# Fitting a helical minibinder to an acidic face of ZapA

This site on the cell division protein ZapA from Thermotogae poses a mixed chemical problem. A strip of mostly small hydrophobic side chains runs along a helix and into the neighbouring loop, bordered by carboxylates and a few lysines. A binder must cover the strip without burying those charges unpaired.

Target sequence: MKRPVILKLAEREFRFYTTEPEDIVETVFQQIVQTYDELEIDKSKVELEYVLTAMLVEITADLVKSRNELERMREKYSSILEQYHRSRRKIEE

Starting minibinder, 86 residues: MSRRERIGELARRILEEAGDADPTLAFVAAFMERKARKKDPLKTYFAGLVGVAFLRDSMEEAEERGDRERLERARRLLEKLEEVLS

Computed backbone of the complex, before any changes:
């Protein structure tokens, strides 16, 4: 059953409805608020759209970097597994 | 000079030339400068792309208001930023 959850950002409230666990929702919302606060730039004189755009760049760049690092780790893991499987195949021959 | 460093230098110039008169440009220049200072090439580059968009907005606003000085300043800064990003 969907329940309401509220994101408080820039003196505004955004209501969503979700079935996701509370710990996940809290983690996501905390990251959004933290990204907003960590800009450490005067936001008082700019429209929210500009602030949100900067936040999107910040989060998306972090996402791309994390995705690339994960893929790099997957490639290393696959190589290790391939070496292991090849060694076992050679022993059985 | 690296592109990150050139973007950072341009960000500082934007703050000096437009910071008090154009809060949107002050914001994006601070964003660009901060990412350049943290030596983050990816974030600095995309902050620069946001800077292009914000400079275009500033030019459109200046044109609508007939503010020739603001328009020419934003145009010069936009040209330099696009050169650095190319």
């Amino acid at each position: 059953m969907k329940r309401p959850v509220i994101l408080k950002l820039a003196e505004r409230e955004f209501r969503f409805y979700t079935t996701e666990p509370e710990d996940i929702v809290e983690t996501v919302f905390q990251q959004i608020v933290q990204t907003y606060d960590e800009l450490e730039i005067d936001k008082s004189k700019v429209e929210l759209e500009y602030v949100l755009t900067a936040m999107l760049v910040e989060i998306t760049a972090d996402l791309v970097k994390s995705r690339n690092e994960l893929e790099r780790m997957r490639e290393k893991y696959s190589s290790i597994l391939e070496q292991y499987h090849r060694s076992r195949r050679k022993i059985e021959e | 000079m690296s592109r990150r460093e050139r973007i950072g230098e341009l960000a500082r110039r934007i703050l000096e030339e437009a910071g008090d008169a154009d809060p949107t440009l002050a914001f994006v220049a601070a964003f660009m400068e901060r990412k350049a200072r943290k030596k983050d090439p990816l974030k600095t580059y995309f902050a620069g792309l946001v800077g292009v968009a914000f400079l275009r907005d500033s030019m459109e606003e200046a044109e609508e208001r007939g503010d020739r000085e603001r328009l020419e300043r934003a145009r010069r800064l936009l040209e330099k930023l696009e050169e650095v990003l190319s």

The binder presented its second and third helices, with F27 and F31 on the hydrophobic strip and R34, K35 and K43 facing the acidic border. Each step was made on the best design so far, called the parent. All structures and binding changes here were computed, not measured, and reflect how a structure prediction model scored each variant's interface.

## 1. K35R

K35R was predicted to impair binding. In the parent, this helix 2 lysine formed a salt bridge with target E58; with arginine, the binder could not be placed reliably. Since the charge was preserved, the bulkier guanidinium group may have fitted poorly.

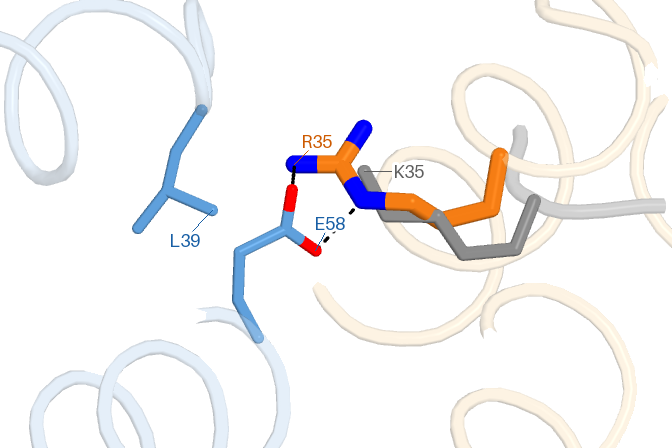
K35R near target L39 and E58, with the old side chain gray, the new one orange and target residues blue. Throughout, dashed lines are the polar contacts of just the one model drawn; only those that persist from model to model count as bonds in the text.

## 2. F27Y

F27Y came out behind in the prediction. The phenylalanine, on helix 2, had nestled among target I41, V46, V51 and A54. The variant gave no trustworthy pose, but a hydroxyl would plausibly be costly to bury in such nonpolar surroundings.

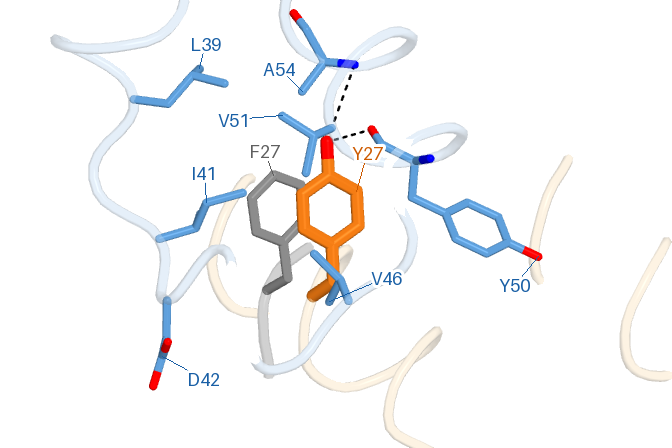
F27Y among target residues including I41, V46, Y50, V51 and A54.

## 3. D40N, L42V and F46M

Together, D40N, L42V and F46M were inferior by the score. Binder D40, in a loop, had paired with target K65. On helix 3, L42 had rested against target A61 and K65, while F46 only grazed target V57. Losing a charge pair and shortening the leucine could both have mattered, but the variant's placement was uncertain and no mutation was tested alone.

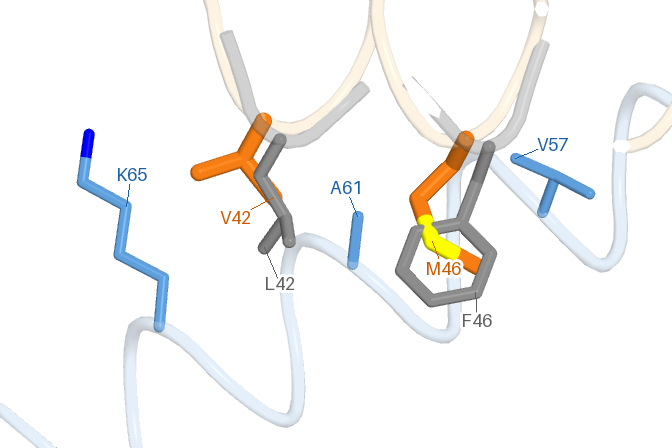
L42V and F46M with target V57, A61 and K65.

## 4. A47K

A47K was predicted to be harmful. This helix 3 alanine had made only glancing contact with target V57, and the lysine variant had no well-defined pose. Perhaps there was too little room for a long, charged side chain beside the hydrophobic strip.

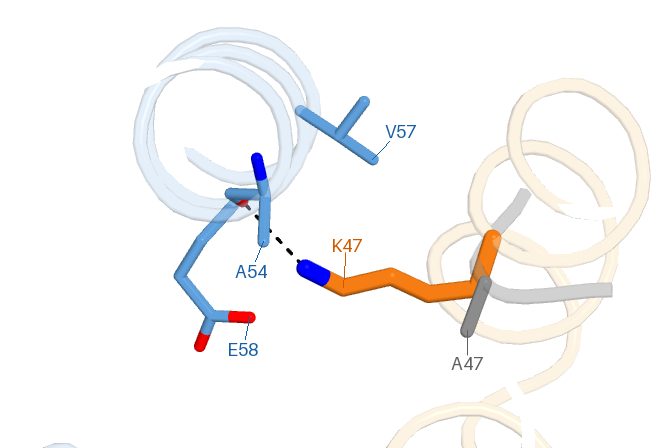
A47K opposite target A54, V57 and E58.

## 5. T24N

T24N was predicted to improve binding and became the parent. The threonine, early in helix 2, had simply leaned on target Y50. Asparagine kept that contact and reached target E47, hydrogen bonding to its backbone. Binder F27 also gained contact with target Y50, and binder F46 with target V57, suggesting that the new anchor helped seat both helices.

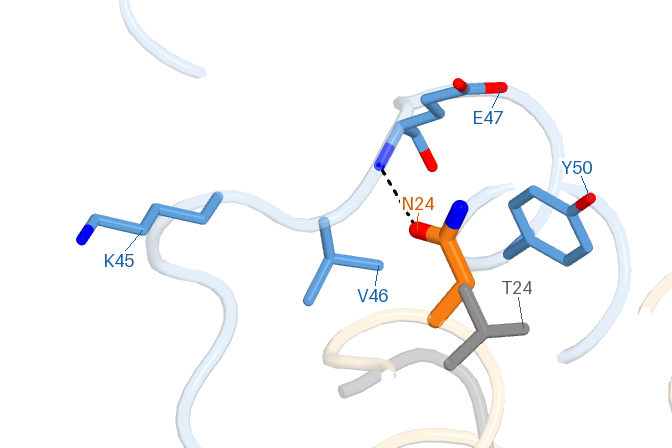
T24N beside target K45, V46, E47 and Y50.

## 6. R34M

R34M came out ahead in the prediction and was carried forward. The helix 2 arginine had lain against target E40 and I41, forming a salt bridge with E40. Methionine gave up the bridge but touched both residues and added target L39. Elsewhere, binder F54 picked up target T53, while binder F31 lost target I41. Flexible, nonpolar cover for this loop seemed worth more than the charge pair.

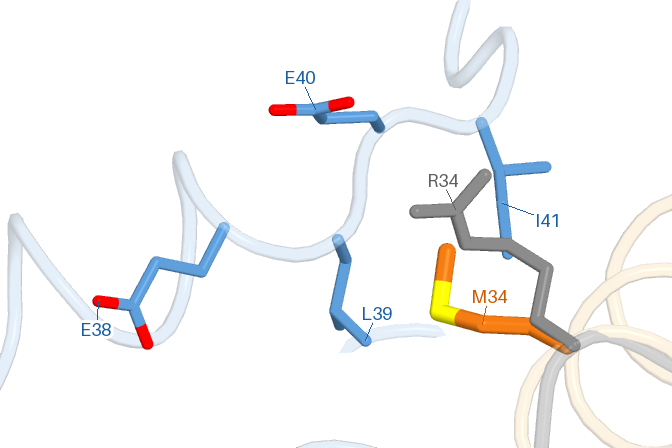
R34M against target E38, L39, E40 and I41.

## 7. M34F

By the score, M34F was inferior to the new parent. Where methionine had followed the target loop from L39 to I41, phenylalanine made no consistent contact. Hydrophobicity alone was apparently insufficient, perhaps because a rigid ring could not adapt to the loop.

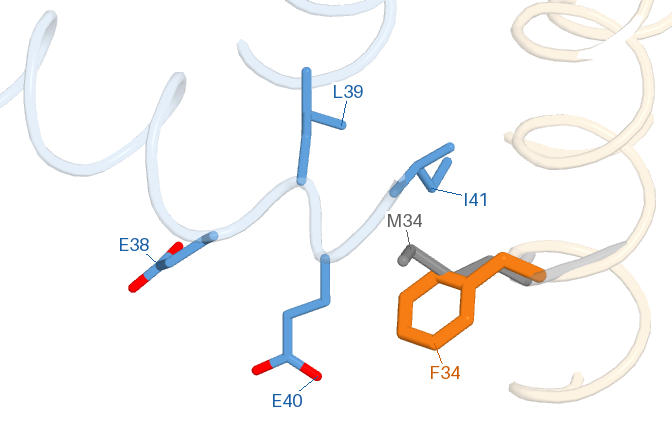
M34F alongside target E38, L39, E40 and I41.

## 8. F31A

F31A was predicted to impair binding severely. From helix 2, the ring had spanned target L39 in the loop and A54 and V57 on the helix. Cutting it back to a methyl group probably left a gap at the centre of the interface, and no reliable complex emerged.

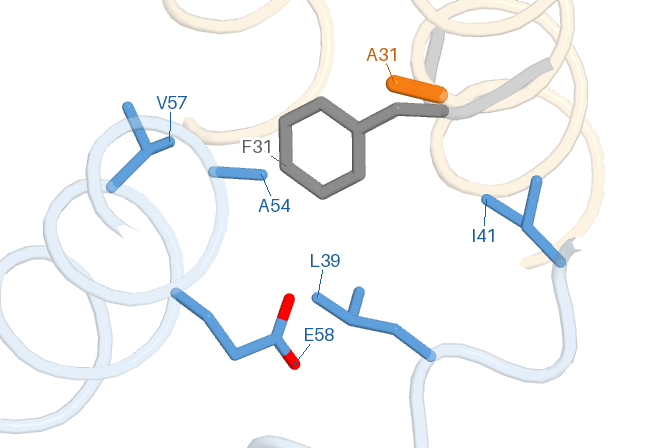
F31A laid onto the parent's pose, with target L39, I41, A54, V57 and E58.

## 9. K43E, A47G and F54N

The combination of K43E, A47G and F54N, all on helix 3, fell far behind in the prediction and gave no dependable pose. Binder K43 had formed salt bridges with target E58 and D62, A47 had brushed target V57, and F54 had covered target Y50 and T53. Charge repulsion, a helix loosened by glycine and lost packing were all possible causes that this step could not separate.

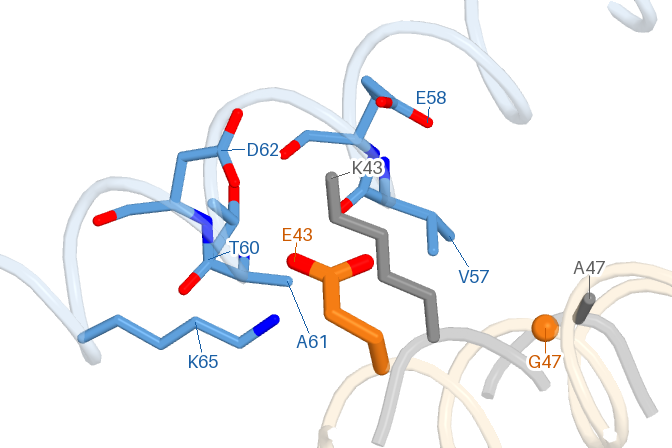
K43E and A47G laid onto the parent's pose, near target V57, E58, A61, D62 and K65.

## 10. K43Q

K43Q alone was predicted to be very harmful. Glutamine hydrogen bonded to target D62 and the backbone of E58, but the lysine's salt bridges and its contact with target A61 were gone. Nearby packing shifted too, with binder F31 exchanging target V57 for I41. Neutral hydrogen bonds seemed a poor substitute for a positive charge between these carboxylates.

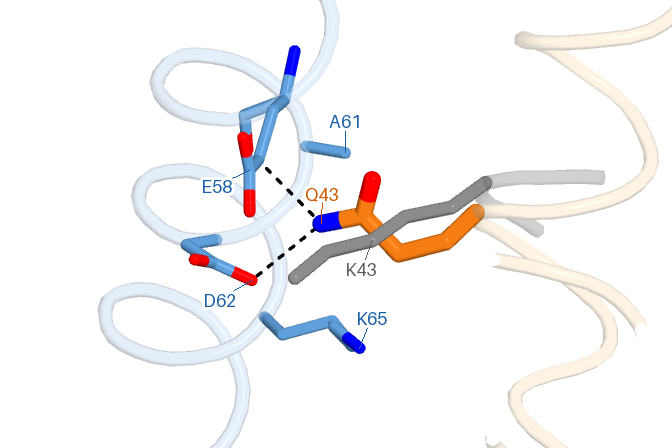
Binder K43Q facing target E58, A61, D62 and K65.

## 11. F27L

F27L was far inferior by the score. The parent's ring contacted target I41, V46, Y50, V51 and A54, whereas the leucine variant could not be positioned with confidence. Taken with the tyrosine result, this suggested a pocket suited to a broad, flat and wholly nonpolar side chain.

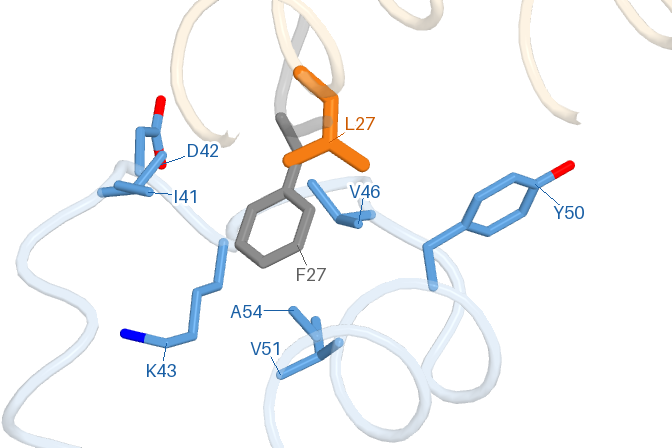
F27L laid onto the parent's pose, amid target residues including I41, V46, Y50, V51 and A54.

## 12. N24A, K43R and V50S

Making N24A, K43R and V50S together was predicted to impair binding greatly, and left the pose unresolved. Alanine removed the amide that bonded to the backbone of target E47. Arginine reshaped the charge facing target E58 and D62, and serine replaced a valine that had sat against target T53. Any of these could have contributed, so arginine at binder position 43 could not be judged on its own.

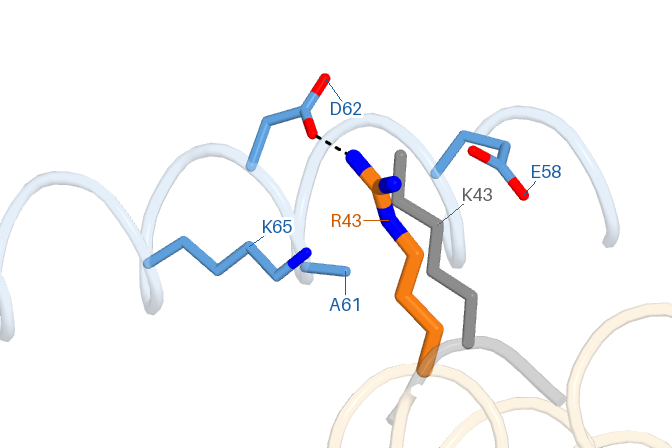
Binder K43R with target E58, A61, D62 and K65.

## 13. F54A

F54A was predicted to be helpful and passed into the parent. The helix 3 phenylalanine had contacted target Y50 and T53; alanine retained only Y50. New contacts appeared along helix 2, however: binder F27 with target K43, binder V28 with target Y50, and binder F31 with target E58. Removing the ring may have let that helix settle closer.

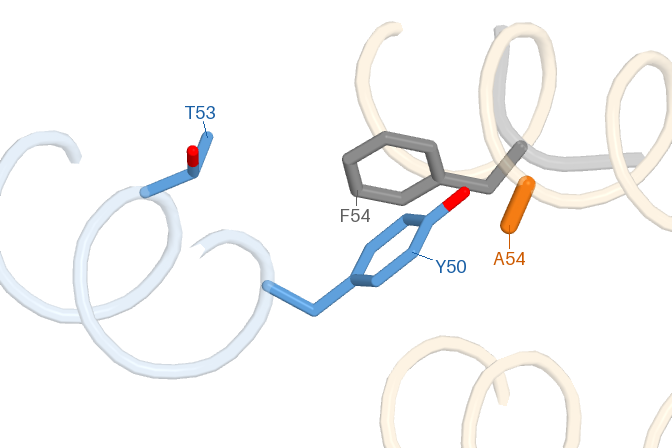
Binder F54A next to target Y50 and T53.

## 14. D57E

D57E came out about level in the prediction, so the parent kept its aspartate. Glutamate at this helix 3 position preserved the hydrogen bond to target Y50 and added packing against it, but also approached the negative charges of target E47 and E49. Those effects may have cancelled.

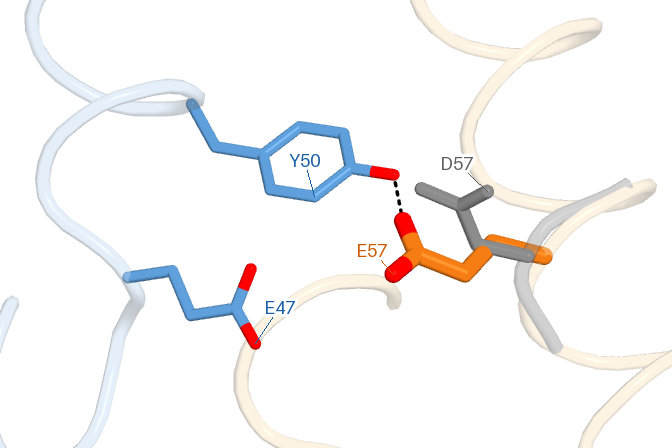
D57E near target E47 and Y50.

## 15. V50I

V50I was predicted to be harmless but offered no clear gain, and was not retained. Isoleucine kept the valine's contact with target T53 and extended to target Y50, while binder F31 regained target I41. There seemed to be room on helix 3 for the extra carbon, but little need for it.

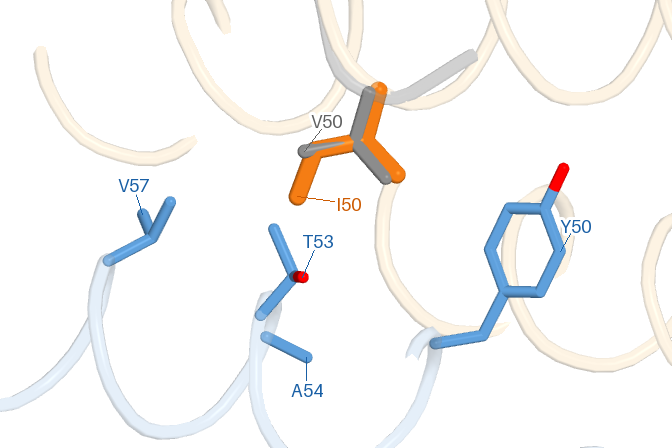
Binder V50I opposite target Y50, T53, A54 and V57.

## 16. F31W, D57R and R70A

The variant carrying F31W, D57R and R70A was superior by the score, and all three mutations were carried forward. Tryptophan maintained the packing against target L39, A54 and V57 and hydrogen bonded to target E58, which phenylalanine had merely touched. Arginine traded the aspartate's hydrogen bond to target Y50 for a salt bridge with target E47. Binder position 70, on helix 4, had no persistent target contact before or after. Both new polar interactions suited the acidic border, but no single mutation could be credited.

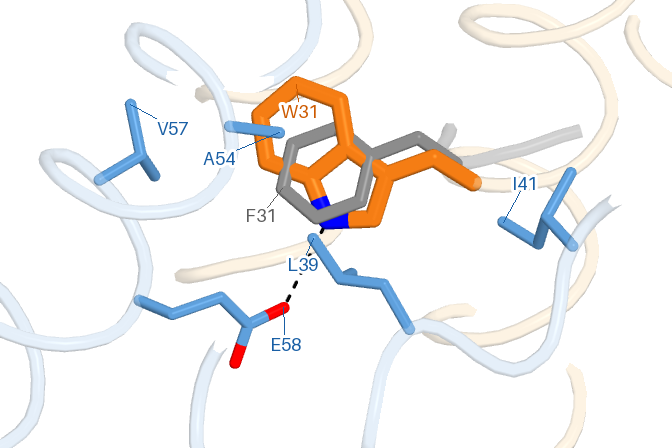
F31W among target L39, I41, A54, V57 and E58.

## 17. R57S

R57S left predicted binding essentially unchanged, and arginine stayed. Serine lost the salt bridge to target E47 and only skimmed target Y50. That bridge therefore seemed dispensable, and was unlikely by itself to explain the preceding gain.

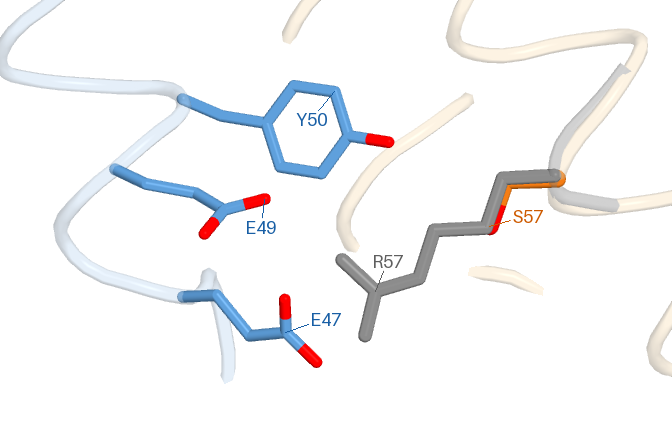
R57S with target E47, E49 and Y50.

## 18. N24S

N24S was roughly equivalent by the score and was not adopted. Serine no longer packed against target E47, but still bonded to its backbone and touched target Y50, which binder V50 now reached as well. The backbone hydrogen bond, shared by asparagine and serine but absent with the original threonine, looked like the useful feature.

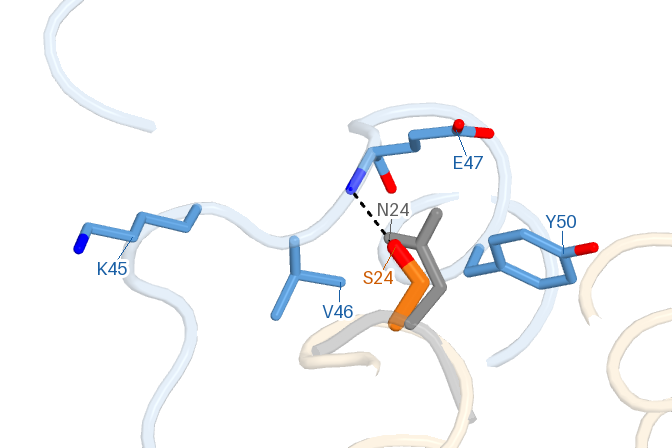
N24S beside target K45, V46, E47 and Y50.

## 19. P23L

P23L came out behind in the prediction. Proline and leucine both lay against target K45, so the contacts did not explain the difference. Proline may have helped shape the beginning of helix 2.

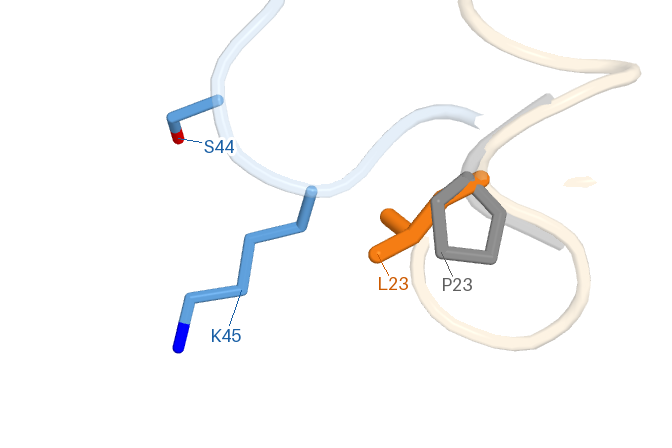
P23L near target S44 and K45.

## The resulting design and what the target favors

The best design was the one from step 16. It carried T24N, F31W, R34M, F54A, D57R and R70A, had a confidently modelled interface, and came out far ahead of the start in the prediction.

Final sequence: MSRRERIGELARRILEEAGDADPNLAFVAAWMEMKARKKDPLKTYFAGLVGVAALRRSMEEAEERGDREALERARRLLEKLEEVLS

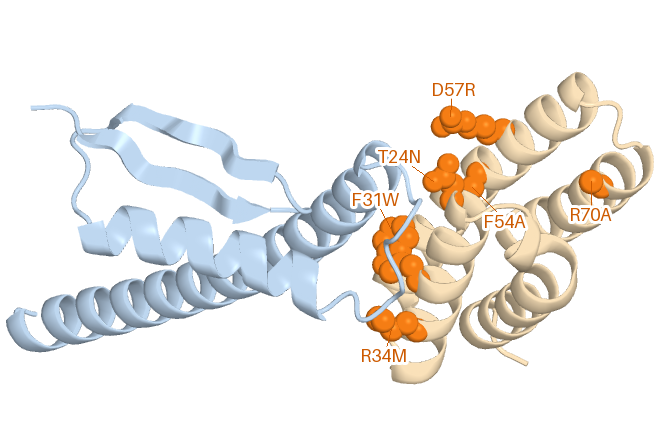
The final complex, with the target pale blue, the binder pale orange and side chains that differ from the start as orange spheres.

The predictions favored an aromatic core on binder helix 2: phenylalanine at 27, in the pocket around target I41, V46 and V51, and a large ring at 31 spanning target L39, A54 and V57. Tryptophan served there, although it was tested only in combination. Flanking this core, they favored flexible methionine at binder position 34 and asparagine or serine at 24 to reach the backbone of target E47.

Charge appeared most valuable where binder K43 met target E58 and D62, with binder K35 also pairing with E58. Farther along helix 3, alanine was preferred to phenylalanine at 54, while 50 accepted valine or isoleucine and 57 tolerated varied polar side chains.

On the binder, the predictions argued against shrinking either core ring, adding a hydroxyl at 27 or neutralizing K43. They also disfavored leucine at 23, phenylalanine at 34, arginine at 35 and lysine at 47.